A glutamate on an exposed helical face of O-spanin, a protein of Caudoviricetes phages, is ringed by three tyrosines of the starting antibody Fv. All structures and outcomes here are computed, with each effect taken from a prediction of the interface rather than a measurement.

Target sequence: MVLPPEEHKQPPLPVLPKPQPVRTETVKWQVVQVNGESLFAVTAQGYEALARNLAETIRWAKEASWQLDFYRETRQSAETQGDKK

Starting design: VH: EVQLVESGGGLVQPGGSLRLSCAASGFTFSNYYMHWVRQAPGKGLEWVGAIFPFSGYTNYADSVKGRFTISADTSKNTAYLQMNSLRAEDTAVYYCARGGFFPLFDGFSYWGQGTLVTVSS VL: DIQMTQSPSSLSASVGDRVTITCRASQVISLLLAWYQQKPGKAPKLLIYAADFLQSGVPSRFSGSGSGTDFTLTISSLQPEDFATYYCQQHYGYPYTFGQGTKVEIK

Modelled complex:
């Protein structure tokens, strides 16, 4: 009979809240022809909305990356303390 | 080389009018938001308004709405601030500044030297 | 309107000190915050944009951090040329607004 590996006595990892959700603004696009080329166009307000959407996406990624770094550092500390077997 | 040069500042009486100019060079003027920012003597910075020169799309601070008008002449690479119904609290150094190509990310990376507007009896 | 509150309003520090200035927005502004340096009689100079991106030509001792509502400008080793007033600015929504400024003086 093979027993499961003995679990290390490590403190449980904290559960950080998820970063605030990304909520995007609606962007209205239109197709315009300029010198025989099709372009996808937005108004100035649409361009600003795109910028805010991008900022929110980047914000979420940075906060998630910070939380990932936190978990990686906490894991490494627990492994150093619980080095048994 | 990006350059912004303000002109048109001076002394004006309350209730008067003044037009400031911001002559731009070294970039495709119509593609960048242009901003006006003012600073009263010994005080902090206050955003006045912006224009996207290609479209003429504008926004204003509440403190100047209805009294100030921002415009641009793309053939002269120049933005304007028309100031009407001036008040003593409008006394400030007025700067023009260029926003980034992507209007909300880049901050105001280029500024003019400023032009002083004094509103006094 | 989005209110921007800087802290402290002024500080004195020695050359070589680490200096930290904070900026708090009255509502979420994502990462759409810039930091400016202004010396007397001069126009403001952009230091940091989009919360933590260093503007070209700005010394690496300047750094930014934060997102959402709480932001920090750090000068890792204060130099004599860093005497100035520092402003944060949000450009998430109109009207754009500046913090009240932080004056940095060397002892």

Binder residues carry the prefix H: or L: for the heavy or light chain, target residues carry none, and numbering is sequential along each chain. The glutamate is E48, hydrogen-bonded by H:Y33, H:Y57 and L:Y94. CDR-H3 lies against Y47, A51, L54, A55 and I58, while the light chain reaches R52, E56, R59, K62 and E63. Each round modifies the baseline, meaning the best design so far.

## Round 1: H:F102I, H:P103I, L:S30R

These three swaps probably bring a large loss in predicted affinity. In the baseline, H:F102 rests on Y47, A51 and L54, H:P103 touches Y47, and L:S30 hydrogen-bonds to E56 and the A55 backbone. The variant has no reliable pose, so the loss cannot be traced to one swap.

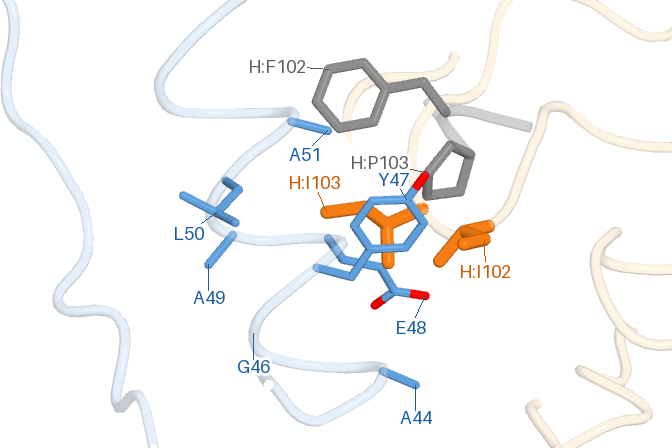
H:F102I and H:P103I laid onto the earlier pose near Y47, E48, L50 and A51, with old side chains gray, new ones orange and target residues blue. Only one of the repeated predictions is pictured each time, with dashes for its possible hydrogen bonds; the description keeps to bonds found in a majority of the models.

## Round 2: H:F102L, H:G107S, L:A51D

With these swaps in place, the target is predicted to be engaged far worse than by the baseline. Leucine offers less surface than the ring it replaces. H:G107 and L:A51 have no steady target contact, but changing them could disturb the loops. No dependable complex emerges to separate these possibilities.

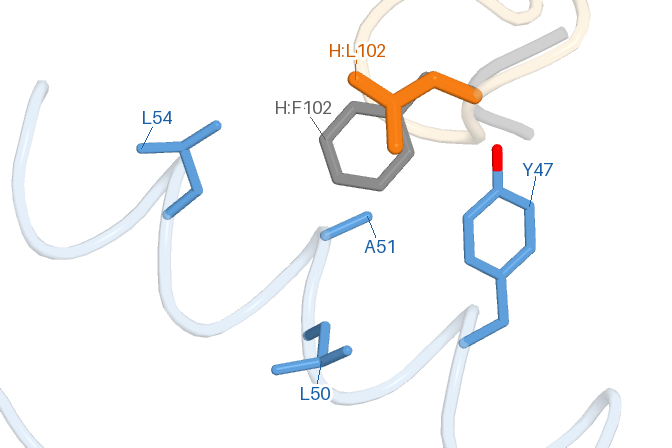
H:F102L beside Y47, L50, A51 and L54.

## Round 3: L:D52N

With L:D52N, the modelled binder appears to fall far short of the baseline. The aspartate forms a salt bridge with K62 at one end of the site. Asparagine has nearly the same shape but no charge, and the binder can no longer be placed with confidence, suggesting that this charge pair anchors it.

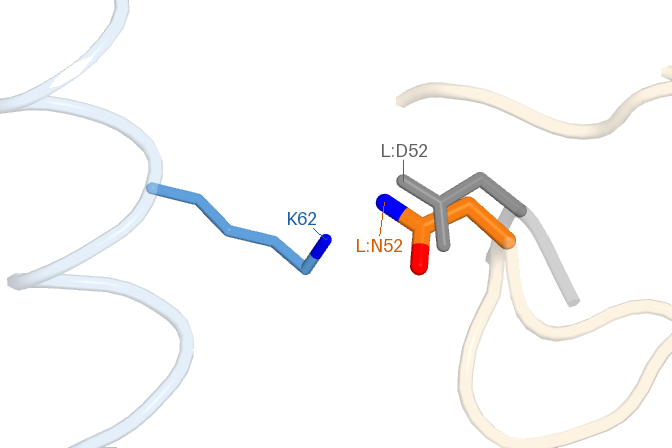
L:D52N beside K62.

## Round 4: H:Y33D, H:F102Y, L:D52R

This set sharply lowers predicted affinity and leaves the pose unresolved. It puts an acid where H:Y33 bonds to E48 and a base where L:D52 pairs with K62, so both sites plausibly become repulsive. The hydroxyl added at H:102 cannot be judged separately.

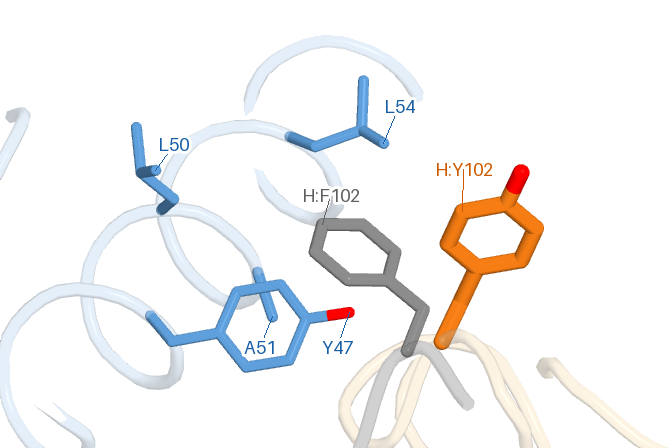
H:F102Y laid onto the earlier pose near Y47, L50, A51 and L54.

## Round 5: H:Y33K

H:Y33K probably makes no real difference to predicted affinity. A salt bridge to E48 replaces the tyrosine's hydrogen bond and packing. H:F52 gains contact with A44, Y47 and E48, while H:F105 loses A55. The exchange seems even, and the baseline keeps its tyrosine.

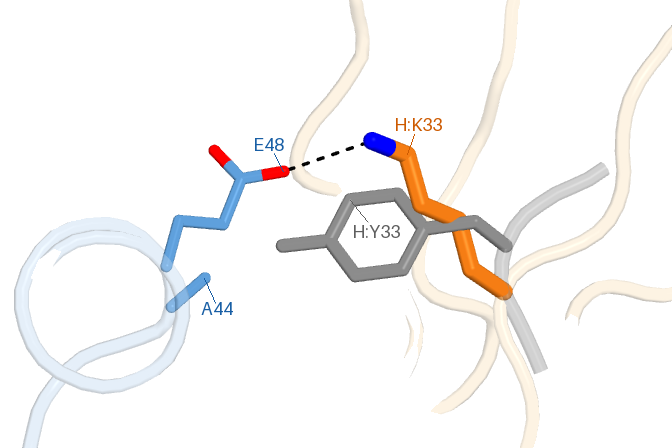
H:Y33K beside A44 and E48.

## Round 6: L:V28R

With L:V28R in place, the target is predicted to be engaged better than by the baseline. The valine has no steady contact, whereas the longer arginine reaches Q20, in a loop outside the helical face. That added contact seems to outweigh the like charge of nearby R59. The swap is carried forward.

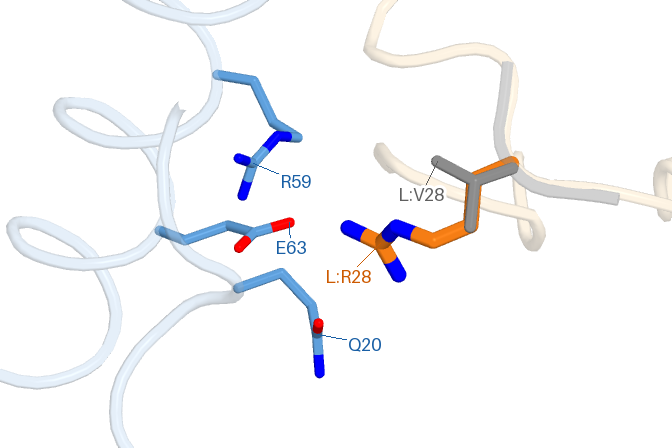
L:V28R with Q20, R59 and E63.

## Round 7: H:F101W, H:F102K, L:Y92W

Carrying these swaps, the binder appears in the prediction to outbind the baseline. H:W101 keeps a backbone hydrogen bond to Y47. H:K102 gives up the phenylalanine's packing for its own backbone bond to Y47, and H:Y33 gains contact with that residue. The larger ring of L:W92 covers E56 as well as R52. No swap can take sole credit, and all three enter the baseline.

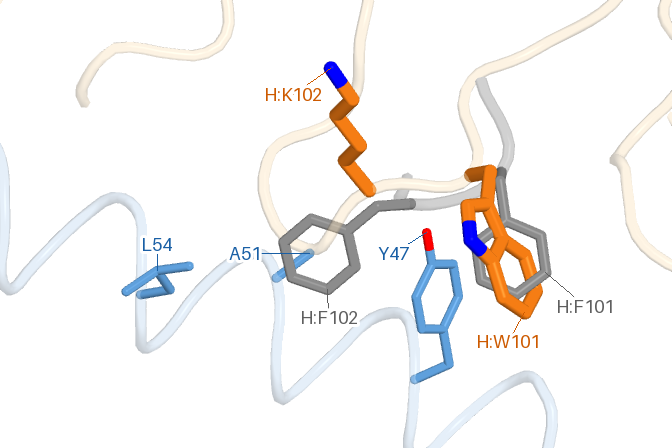
H:F102K and H:F101W with Y47, A51 and L54.

## Round 8: H:W101Y

H:W101Y leaves predicted affinity about unchanged. The bond from this position to Y47 uses the backbone, which may explain why phenylalanine, tryptophan and tyrosine all support it. H:K102 loses its bond to Y47 at no evident cost. The tryptophan stays.

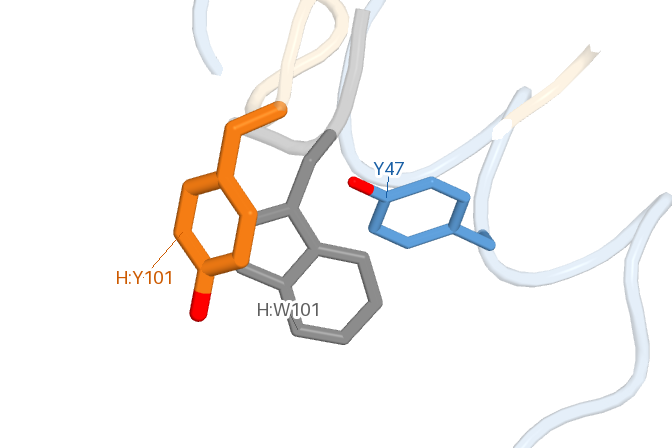
H:W101Y beside Y47.

## Round 9: H:G100P, H:L104R, L:Y94I

The likely result of these swaps is a loss in predicted affinity. H:L104, which in the current baseline lies against L54, A55 and I58, becomes an arginine with no steady contact. L:I94 cannot hydrogen-bond to E48, and H:Y33 and H:Y57 lose their bonds to it too. Neither residue at H:100 holds the target, though proline may reshape the loop. New light-chain contacts with R52, A55 and R59 evidently do not compensate.

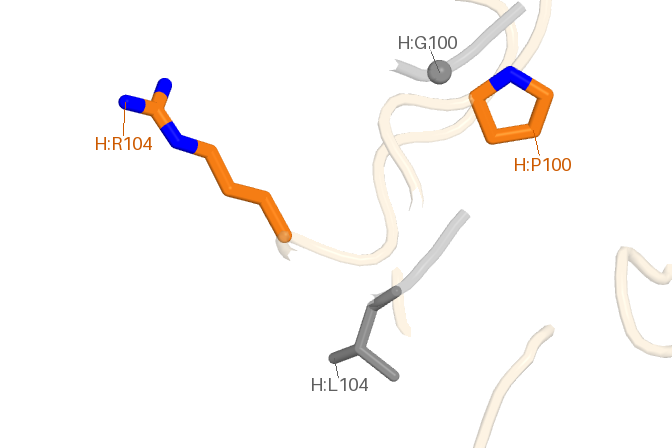
H:L104R and H:G100P, with the old binder laid onto the new pose and no target residue close enough to draw.

## Round 10: L:S30I, L:L32T, L:D52S

With this trio in place, modelled engagement of the target is far poorer than the baseline's, and no credible pose is found. The swaps remove the hydroxyl suited to bonding with A55 and E56, shorten the leucine that touches A55, and neutralize the partner of K62. Given round 3, the last change might suffice.

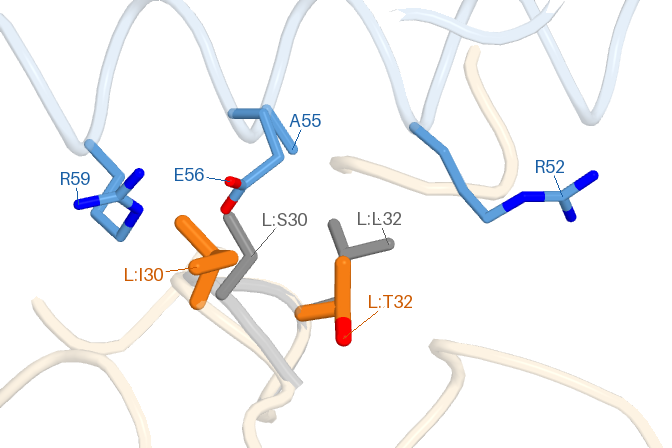
L:S30I and L:L32T laid onto the earlier pose near R52, A55, E56 and R59.

## Round 11: H:Y57T, H:G100D, L:R28L

With these swaps, the binder is predicted to underperform the baseline by a wide margin. H:Y57 spans A44, Q45 and E48, but the short threonine holds none of them. L:L28 loses Q20, H:D100 finds no partner, and L:Y94 comes away from E48. New packing on A44 and Y47 apparently cannot offset losses at both ends of the interface.

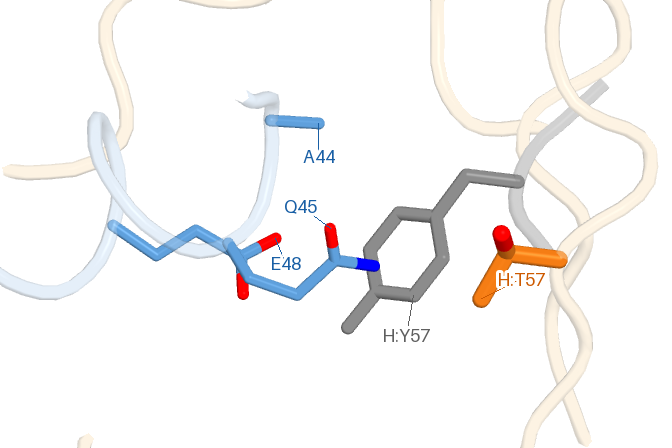
H:Y57T with A44, Q45 and E48.

## Round 12: L:S30W

L:S30W greatly reduces predicted affinity. The serine sits close enough to the helix to hydrogen-bond with the A55 backbone as well as E56. A bulky indole probably cannot fit there, although the variant's pose is too uncertain to show a clash.

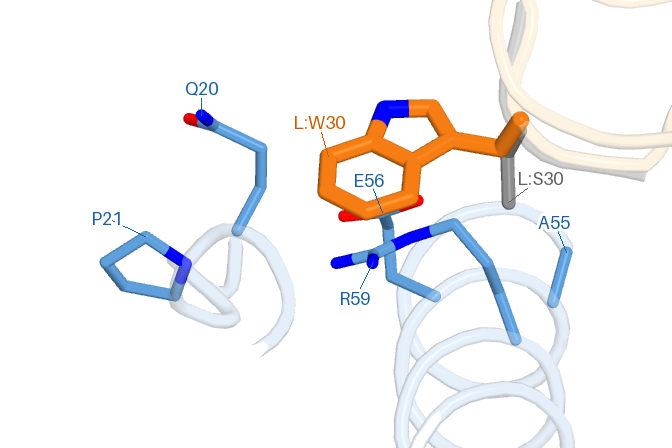
L:S30W laid onto the earlier pose near Q20, P21, A55, E56 and R59.

## Round 13: L:S30Y

L:S30Y probably also means a large loss in predicted affinity, again without a trustworthy pose. Tyrosine retains a hydroxyl but holds it much farther from the backbone. Together with the arginine, isoleucine and tryptophan variants, this suggests that the position needs a small polar side chain.

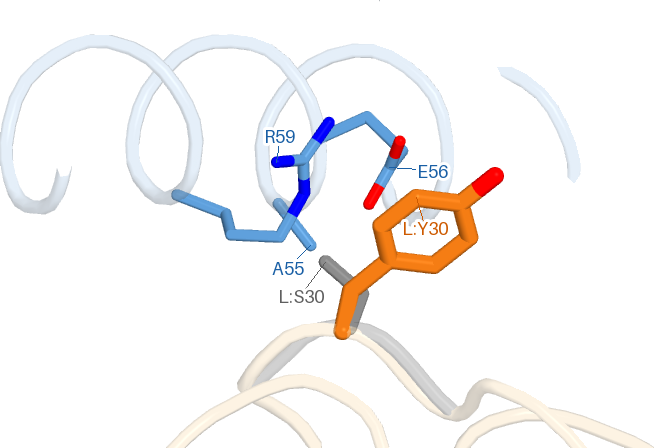
L:S30Y laid onto the earlier pose near A55, E56 and R59.

## Round 14: H:F105K, L:D52Q, L:W92Y

With these swaps in place, the target is expected to be held far less well than by the baseline. A charge replaces the ring touching A51, the partner of K62 turns neutral, and the ring over R52 and E56 shrinks. The complex is unresolved, but the result matches every other variant lacking L:D52.

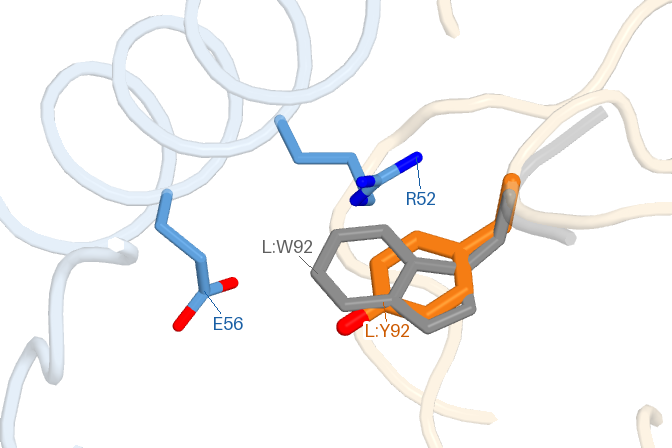
L:W92Y laid onto the earlier pose near R52 and E56.

## Round 15: H:P103F, L:L31I, L:F53D

With this combination, the modelled binder appears to outbind the baseline. H:P103 only grazes the helix, whereas H:F103 packs against Y47, L50, A51 and L54 and makes a backbone bond to Y47 as H:K102 loses one. H:L104 also gains Y47. L:I31 adds A55 to its contacts with I58 and R59, while L:D53, like the phenylalanine before it, hardly meets K62. Covering the hydrophobic patch is a plausible source of the gain, though untested alone. All three swaps are kept.

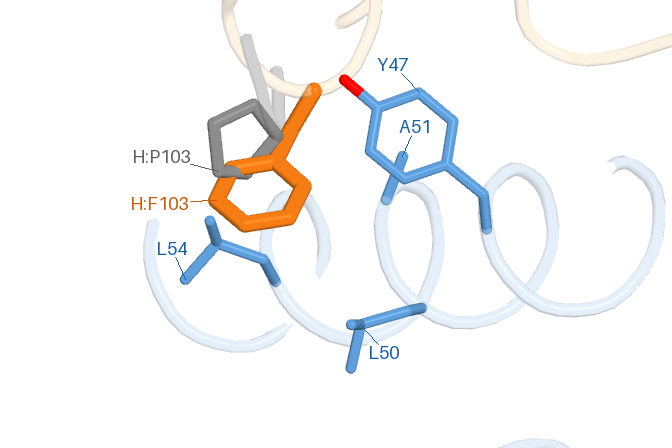
H:P103F with Y47, L50, A51 and L54.

## Round 16: H:F52I, H:Y57F, L:Y94I

These swaps lower predicted affinity. H:F57 still lies on A44 and Q45 but loses E48, and L:I94 only brushes that glutamate. H:52 stays marginal to A44 with either side chain. Removing two hydroxyl partners of E48 is the likely cost, and a new salt bridge from L:D53 to K62 does not repay it.

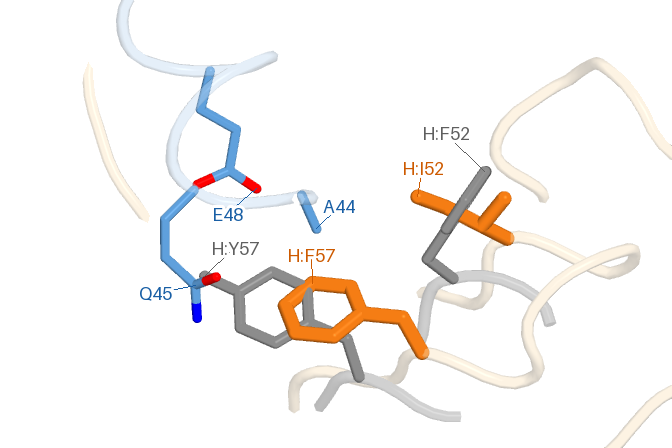
H:Y57F and H:F52I with A44, Q45 and E48.

## Round 17: H:W101F, L:W92Y, L:Y94S

Here the probable outcome is a loss in predicted affinity. L:S94 keeps a hydroxyl but seems too short to reach E48, and H:Y57 lets go of that residue too. L:Y92 gains a backbone bond to R52 but no longer covers E56. H:101 has only faint contact with Y47 before and after, so the light-chain swaps are the likelier causes.

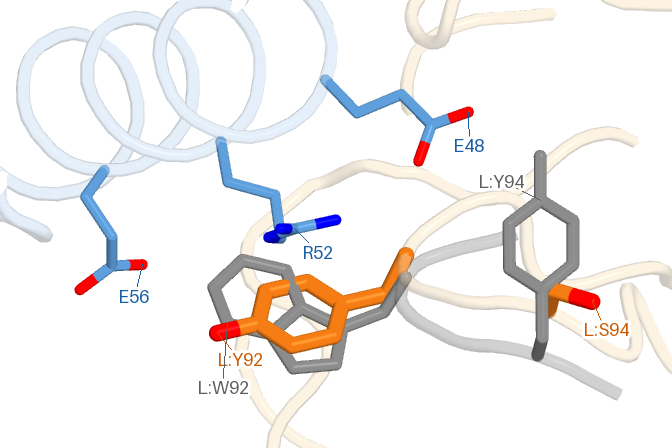
L:W92Y and L:Y94S with E48, R52 and E56.

## Round 18: H:L104E

With H:L104E in place, the target is predicted to be engaged worse than by the baseline. The leucine now packs against Y47, E48 and A51, while the glutamate makes no steady contact. H:K102 picks up Y47 and E48, but H:Y57 loses E48. Repulsion from E48 may contribute, yet arginine also loses contact here in round 9, which points to a need for nonpolar packing.

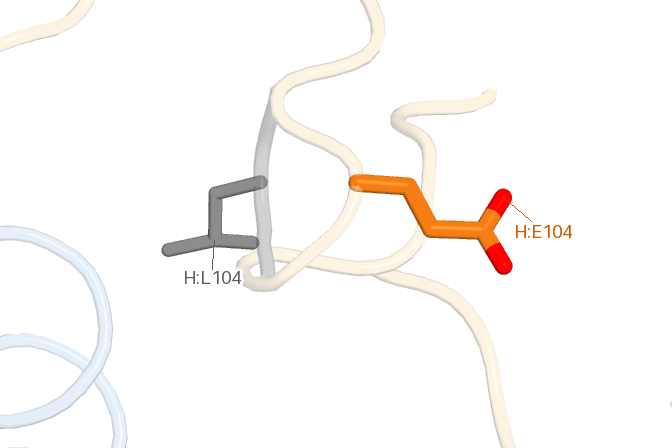
H:L104E, with the old binder laid onto the new pose and no target residue close enough to draw.

## The resulting design

The best design is that of round 15, carrying H:F101W, H:F102K, H:P103F, L:V28R, L:L31I, L:F53D and L:Y92W. It is predicted to bind far better than the starting design, with moderate confidence in the modelled interface.

Final design: VH: EVQLVESGGGLVQPGGSLRLSCAASGFTFSNYYMHWVRQAPGKGLEWVGAIFPFSGYTNYADSVKGRFTISADTSKNTAYLQMNSLRAEDTAVYYCARGGWKFLFDGFSYWGQGTLVTVSS VL: DIQMTQSPSSLSASVGDRVTITCRASQRISILLAWYQQKPGKAPKLLIYAADDLQSGVPSRFSGSGSGTDFTLTISSLQPEDFATYYCQQHWGYPYTFGQGTKVEIK

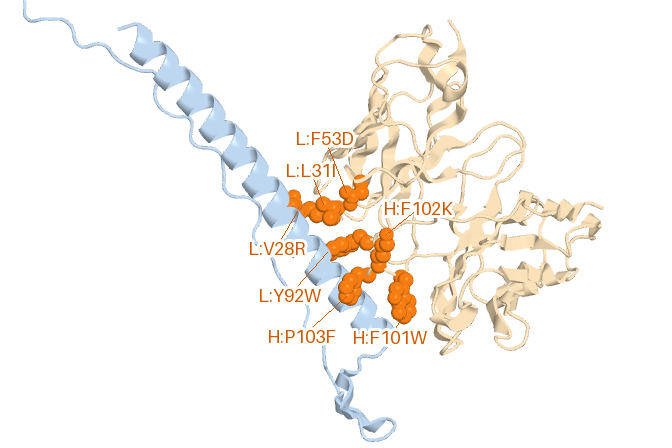
The whole final complex, with the target pale blue, the binder pale orange and side chains that differ from the start as orange spheres.

## What the target wants

The predictions favor a hydrophobic center held between polar anchors. At one end, E48 takes hydrogen bonds from long side chains, the tyrosines H:Y33, H:Y57 and L:Y94, with lysine an even substitute at H:33. At the other, K62 pairs with the acidic L:D52, and L:S67 bonds to E63. Between them, the small L:S30 fits against the A55 backbone and E56.

The strip from Y47 to I58 suits the nonpolar H:F103, H:L104, H:F105, L:I31 and L:L32. Arginine at L:28 helps, apparently by reaching Q20. Tryptophan at L:92 covers R52 and E56, though its benefit, like that of H:F103 and L:I31, is seen only alongside other swaps.

The predictions argue most directly against removing the charge at L:52, adding bulk at L:30 and placing an acid at H:104. Combined swaps also count against a base at H:104 and against shortening H:Y57 or L:Y94 or stripping their hydroxyls.